# Designing an antibody Fv against ribosomal protein L30

The target is bacterial 50S ribosomal protein L30: MPGIKVKLVSSRAARSKDQLATLKGLGLYKFGQERILPDNPSTLGMCEKLKHMVSWERVSEAPPASMTKARRSKKQEAQA

The starting Fv has a heavy chain (HC) and a light chain (LC), each numbered sequentially: VH: QVQLKESGPGLVAPSQSLSITCTVSGFSLTDYTVNWVRQPPGKGLEWLGMIQPNGNTYYNSALKSRLSISKDNSKSQVFLKMNSLHTDDTARYYCARGRDFTPKYWGQGTTLTVSS VL: DIQMTQSPASLSASVGETVTITCRASGNIRNSLAWYQQKQGKSPQLLVYYASKLADGVPSRFSGSGSGTQYSLKINSLQPEDFGSYYCQHNLHNLYTFGGGTKLEIK

Computed backbone of the complex, before any changes:
Amino acid sequence: MPGIKVKLVSSRAARSKDQLATLKGLGLYKFGQERILPDNPSTLGMCEKLKHMVSWERVSEAPPASMTKARRSKKQEAQA
Amino acid sequence: QVQLKESGPGLVAPSQSLSITCTVSGFSLTDYTVNWVRQPPGKGLEWLGMIQPNGNTYYNSALKSRLSISKDNSKSQVFLKMNSLHTDDTARYYCARGRDFTPKYWGQGTTLTVSS
Amino acid sequence: DIQMTQSPASLSASVGETVTITCRASGNIRNSLAWYQQKQGKSPQLLVYYASKLADGVPSRFSGSGSGTQYSLKINSLQPEDFGSYYCQHNLHNLYTFGGGTKLEIK
Repeated sequence: MPGIKVKLVSSRAARSKDQLATLKGLGLYKFGQERILPDNPSTLGMCEKLKHMVSWERVSEAPPASMTKARRSKKQEAQA
Repeated sequence: QVQLKESGPGLVAPSQSLSITCTVSGFSLTDYTVNWVRQPPGKGLEWLGMIQPNGNTYYNSALKSRLSISKDNSKSQVFLKMNSLHTDDTARYYCARGRDFTPKYWGQGTTLTVSS
Repeated sequence: DIQMTQSPASLSASVGETVTITCRASGNIRNSLAWYQQKQGKSPQLLVYYASKLADGVPSRFSGSGSGTQYSLKINSLQPEDFGSYYCQHNLHNLYTFGGGTKLEIK
């Protein structure tokens, strides 16, 4: 499945609670950080919401499976 | 097959405007950024600007007041317009499709000569 | 804006030698750096992105390295087709900048 590569291209914009939550949803914490995310409406919606802080492009690489596995491992640890 | 081809007027007088068209194939302008880069004869590469899939544009700060980038997604065309030309604007002008936030797939370029 | 200082401006080397080209950024660009090769009369070709990742089809004798403000392109065992001009370019934010270039000539 092709991905969307996202990049945090500014940290000077307003630091509203909503913008920070959306950046967390994208997994972008540091200026210049890049990630490959699933190509779906949720990812594109977050990118559009943050269009002055986030740049994006479609890529042929699939999102890394290790991020999905890390999320599952945290859930399993909490239940244990 | 990703292809980009620049076309422009070739020769323009000083103080007039440049309009160069980049015609693309093998990809959609709604998916990829297109960059403009120029190279004066015997000199290095200079990034001019880009247009992102959503239509946002960014420009080289030194040239921003004279540049305009637009596109027609349905015609697969990107447009570079530059006003108030000077002989220093003589260069080969390239368009390039972005990948990994860099210009990656380049056209062959088109030469603009600004001469009185 | 972030300025890119590339050195050397020109370099002569023989086939089989190993060369290194450097690029200094005026601020931390967090590995957001690409390297391009341009042969005379041709369009630039991407060699390296994100400081150290080789673009598809680029021979493994090319390698990028560095962090922060200092970055290098290394070409091991030069081949005849490697002679030409080389450029670095940062892409930390949406205002890109190329270095001044390095002309690599056959000795």

All structures and binding effects described here are computed, and none has been measured.

## The heavy-chain loops

The first candidate puts lysine in place of HC Phe101, and predicted affinity falls far below that of the starting design, which remains the incumbent. The CDR-H3 phenylalanine lies across the target's strands, touching Lys5, Val6, Lys7, Glu34, Ser55, Trp56 and Glu57, and its backbone hydrogen-bonds to Glu57. The candidate has no reliable bound structure. Lysine probably sacrifices broad packing while bringing positive charge near the target's lysines.

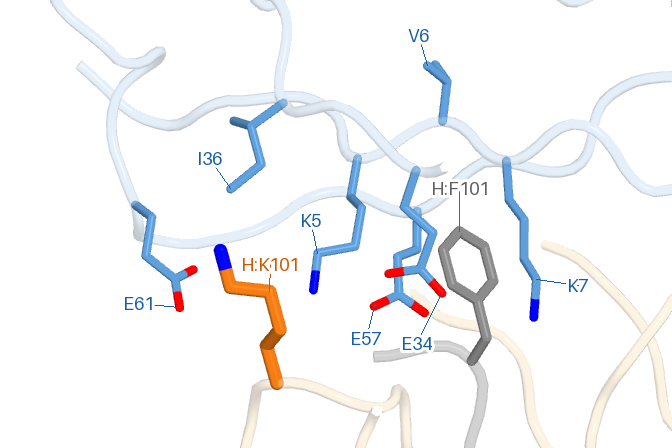
Lysine (orange) in place of HC Phe101 (gray) is overlaid on the incumbent's pose, with target residues including Lys5, Lys7, Glu34 and Glu57 in blue. Only one of the repeated predictions is pictured each time, with dashes for its possible hydrogen bonds; some don't hold up in repeat predictions, and the text doesn't count them.

Threonine in place of HC Gly98 is expected to leave the Fv a much weaker binder. This CDR-H3 glycine only grazes target Glu57, so its contacts do not explain the loss, and the candidate's placement is uncertain. The loop may need glycine's small size or backbone freedom.

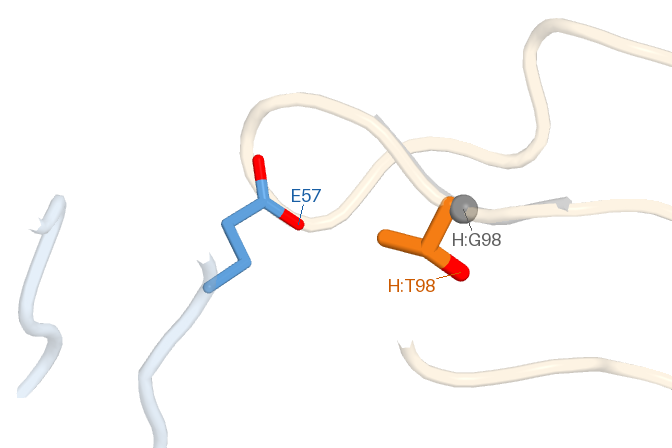
Threonine in place of HC Gly98 is superimposed on the incumbent's pose near target Glu57.

With aspartate in place of HC Asn56, the candidate is predicted to underperform the incumbent by a wide margin. The CDR-H2 asparagine just reaches target Lys51. A carboxylate might seem a natural partner for that lysine, but no dependable complex emerges, and the original contact leaves the result unexplained.

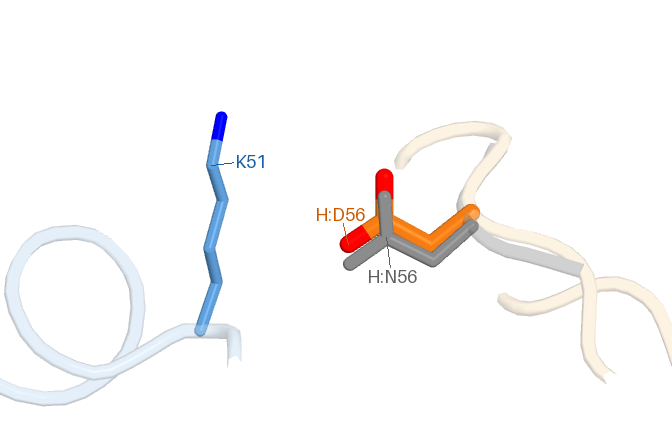
Aspartate in place of HC Asn56 is overlaid on the incumbent's pose beside target Lys51.

Against the incumbent, alanine in place of HC Asp31 gives far weaker computed binding. The CDR-H1 aspartate rests against target Arg58 and forms a salt bridge with it. The new contacts are uncertain, but a methyl group cannot supply that charge pairing, which plausibly accounts for the loss.

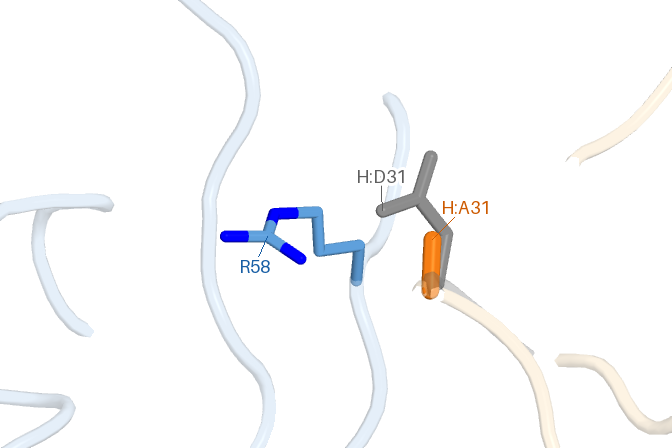
Alanine in place of HC Asp31 is laid onto the incumbent's pose beside target Arg58.

## Light-chain contacts and their heavy-chain neighbors

The candidate with lysine in place of HC Tyr32 and glycine in place of LC His93 is dropped, as its modelled binding is much worse. The tyrosine brushes target Arg58, while the CDR-L3 histidine lies against target Phe31. With simultaneous replacements and no trustworthy structure, this comparison cannot apportion the loss.

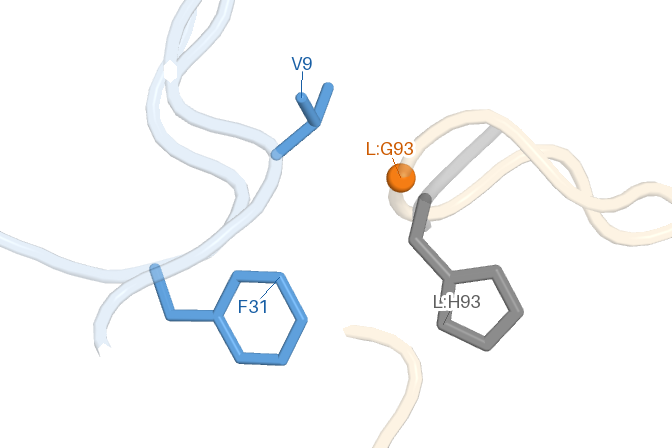
Glycine in place of LC His93 is overlaid on the incumbent's pose near target Val9 and Phe31.

With serine in place of LC Asn94, predicted affinity decreases sharply relative to the incumbent. The CDR-L3 asparagine sits against target Val9. Serine is also polar but is shorter and may fail to reach that surface, although the candidate cannot be positioned well enough to tell.

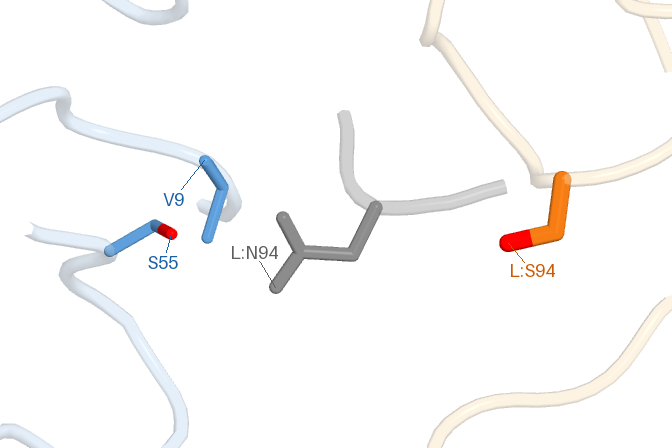
Serine in place of LC Asn94 is superimposed on the incumbent's pose near target Val9 and Ser55.

Introducing tyrosine in place of HC Asp100 and glycine in place of LC Leu92 is expected to weaken binding greatly. The aspartate forms a salt bridge with target Lys5 and a backbone hydrogen bond to target Glu57, whose like charge lies close by. The leucine contacts target Phe31. The new arrangement is unresolved, but losing the salt bridge, the leucine's packing or both may outweigh any relief from repulsion.

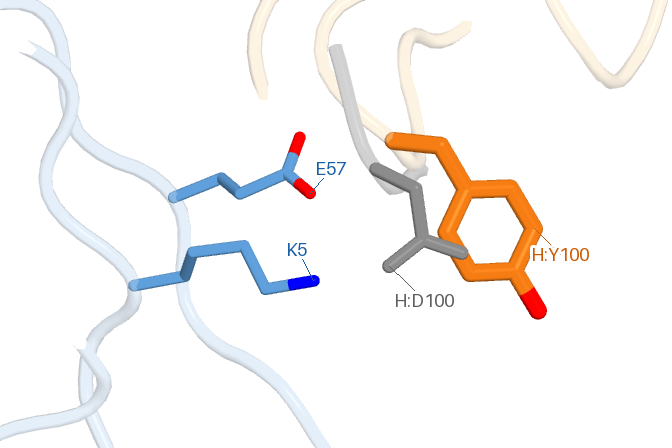
Tyrosine in place of HC Asp100 is shown with target Lys5 and Glu57.

Tryptophan in place of LC Arg30, with methionine in place of LC His93, falls far short of the incumbent in the prediction. Both original residues face target Phe31, the arginine marginally and the histidine closely. Hydrophobic side chains might seem suited to a phenyl ring, yet this pair yields no credible binding mode, and their separate effects are unknown.

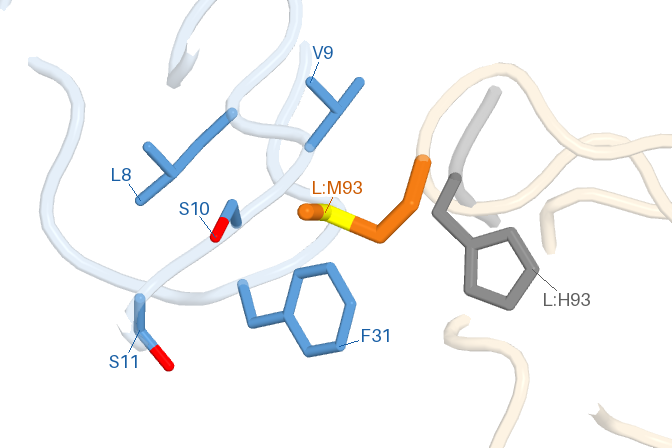
Methionine in place of LC His93 is overlaid on the incumbent's pose near target Leu8, Val9, Ser10, Ser11 and Phe31.

Compared with the incumbent, glycine in place of LC His93 alone is predicted to bind far more weakly. Glycine removes the ring that meets target Phe31, the likely cause, though the new geometry is uncertain. This replacement could therefore account for the earlier loss when it accompanies HC Lys32, leaving that lysine's own effect open.

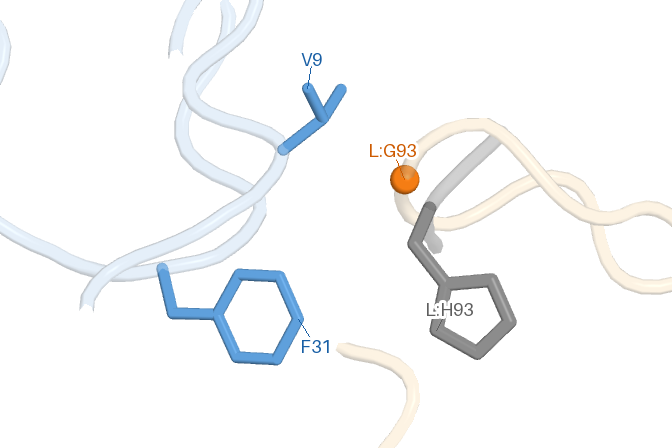
Glycine in place of LC His93 is laid onto the incumbent's pose beside target Val9 and Phe31.

The candidate with glutamate in place of LC Ser32 and glycine in place of LC Asn94 is discarded, with much poorer computed binding. The CDR-L1 serine hydrogen-bonds to target Lys7, and the asparagine contacts target Val9. Glutamate could in principle pair with the lysine, but no reliable structure shows this. Since shortening LC Asn94 to serine is already costly, the loss cannot be pinned on glutamate.

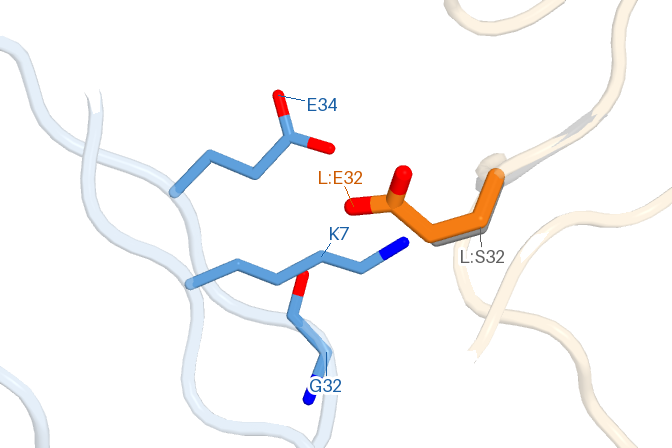
Glutamate in place of LC Ser32 is overlaid on the incumbent's pose near target Lys7, Gly32 and Glu34.

## CDR-H2 and CDR-L3

With proline in place of HC Gln52 and alanine in place of LC Leu92, predicted affinity drops far below the incumbent's. The glutamine hydrogen-bonds to target Ser55, and the leucine leans on target Phe31. Proline lacks the amide and restricts the backbone, while alanine offers less nonpolar surface. Either could be responsible, and the modelled complex is too uncertain to help.

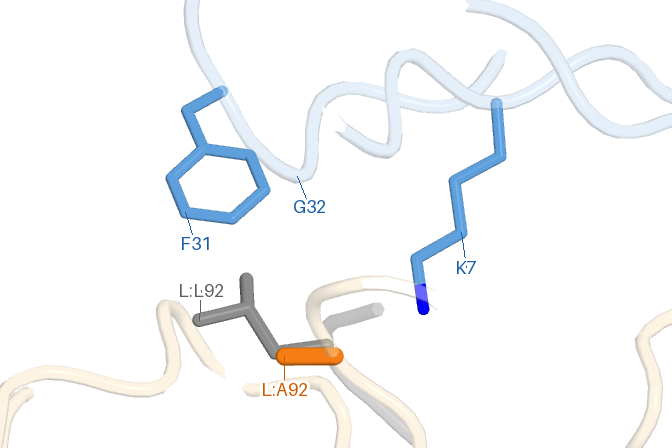
Alanine in place of LC Leu92 is superimposed on the incumbent's pose near target Lys7, Phe31 and Gly32.

Glutamate in place of HC Pro53, with tryptophan in place of LC Asn94, is expected to make a weaker binder, so the starting design still stands. The proline fits against target Trp56 and the asparagine against target Val9. Neither new side chain can be placed with confidence. Charge may suit the first site poorly, or bulk may crowd the second.

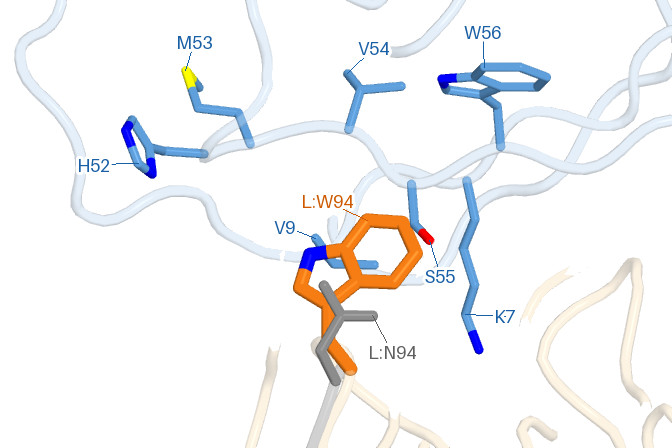
Tryptophan in place of LC Asn94 is overlaid on the incumbent's pose among target residues including Lys7, Val9, His52 and Ser55.

Phenylalanine in place of HC Asn54 is predicted to outperform the incumbent and is carried forward. The asparagine only skims target Glu48, Lys51 and Trp56. The phenyl ring instead packs against Cys47 and Glu48 in a target helix and Trp56 in a strand. It probably helps by turning a loose approach into close nonpolar contact.

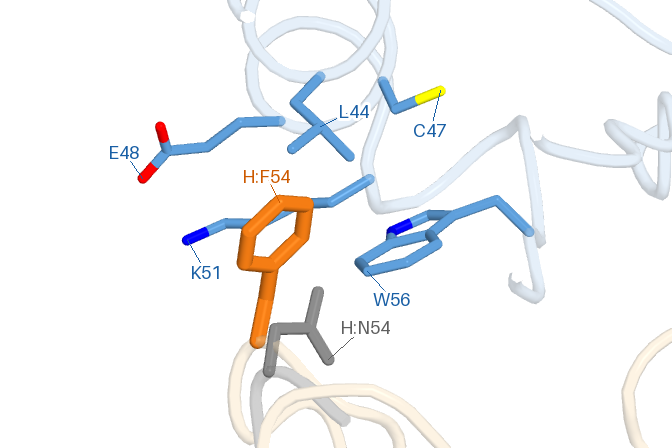
Phenylalanine in place of HC Asn54 is shown with target Leu44, Cys47, Glu48, Lys51 and Trp56.

## Around target Phe31, Arg58 and Lys7

Against this new incumbent, tyrosine in place of LC His93 gives weaker predicted binding, and histidine stays. Both rings lie against target Phe31, so the contacts do not explain the difference. Taken with the glycine result, this suggests that histidine's particular size or polarity suits the site.

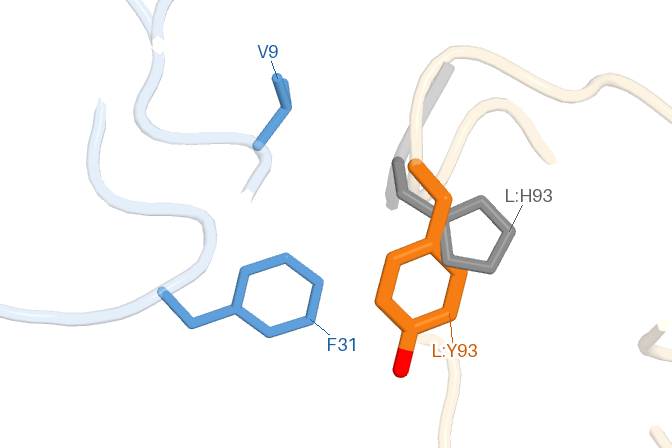
Tyrosine in place of LC His93 is shown with target Val9 and Phe31.

The candidate with lysine in place of HC Tyr32 and glutamine in place of LC Ser32 is kept, with far better modelled binding than the incumbent. Where tyrosine hardly meets target Arg58, lysine hydrogen-bonds to its backbone, and neighboring HC Asp31 gains a backbone-to-backbone hydrogen bond with the same residue. Glutamine preserves serine's hydrogen bond to target Lys7. Meanwhile, HC Phe101 loses its packing and backbone hydrogen bond with target Glu57. Closer pairing at Arg58 may outweigh those losses, but neither replacement is tested alone, so the gain belongs to the pair.

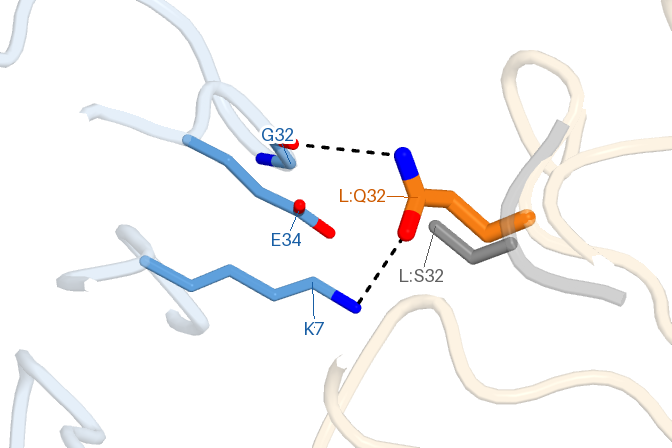
Glutamine in place of LC Ser32 is shown with target Lys7, Gly32 and Glu34.

## The whole interface

The best design carries HC Lys32, HC Phe54 and LC Gln32. Its interface is modelled with confidence, and its predicted binding is far better than that of the starting design.

Its sequence is: VH: QVQLKESGPGLVAPSQSLSITCTVSGFSLTDKTVNWVRQPPGKGLEWLGMIQPFGNTYYNSALKSRLSISKDNSKSQVFLKMNSLHTDDTARYYCARGRDFTPKYWGQGTTLTVSS VL: DIQMTQSPASLSASVGETVTITCRASGNIRNQLAWYQQKQGKSPQLLVYYASKLADGVPSRFSGSGSGTQYSLKINSLQPEDFGSYYCQHNLHNLYTFGGGTKLEIK

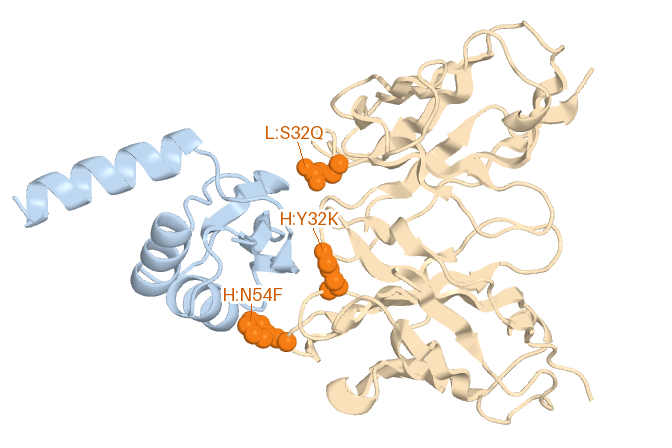
The final complex shows the target in pale blue and the binder in pale orange, with side chains that differ from the start as orange spheres.

The predictions favor aromatic packing from HC Phe101 across the target's strands and from HC Phe54 between its helix and Trp56, which HC Pro53 also touches. They favor complementary charges nearby: HC Asp31 with target Arg58, HC Asp100 with target Lys5, and HC Arg99 with target Glu61. Polar side chains add hydrogen bonds, from HC Lys32 and HC Asn56 to the target backbone at Arg58 and Lys51 respectively, and from HC Gln52 to target Ser55.

On the light chain, the favored design holds target Lys7 through LC Gln32 and the backbones of LC Asn91 and Leu92. LC Leu92 and His93 cover target Phe31, while LC Asn94 contacts target Val9 and hydrogen-bonds to target Ser55.

The clearest changes to avoid are those predicted to weaken binding on their own: lysine at HC 101, threonine at HC 98, aspartate at HC 56, alanine at HC 31, serine at LC 94, and glycine or tyrosine at LC 93. Overall, the predictions favor preserving the established packing and salt bridges while adding suitable contacts beside them.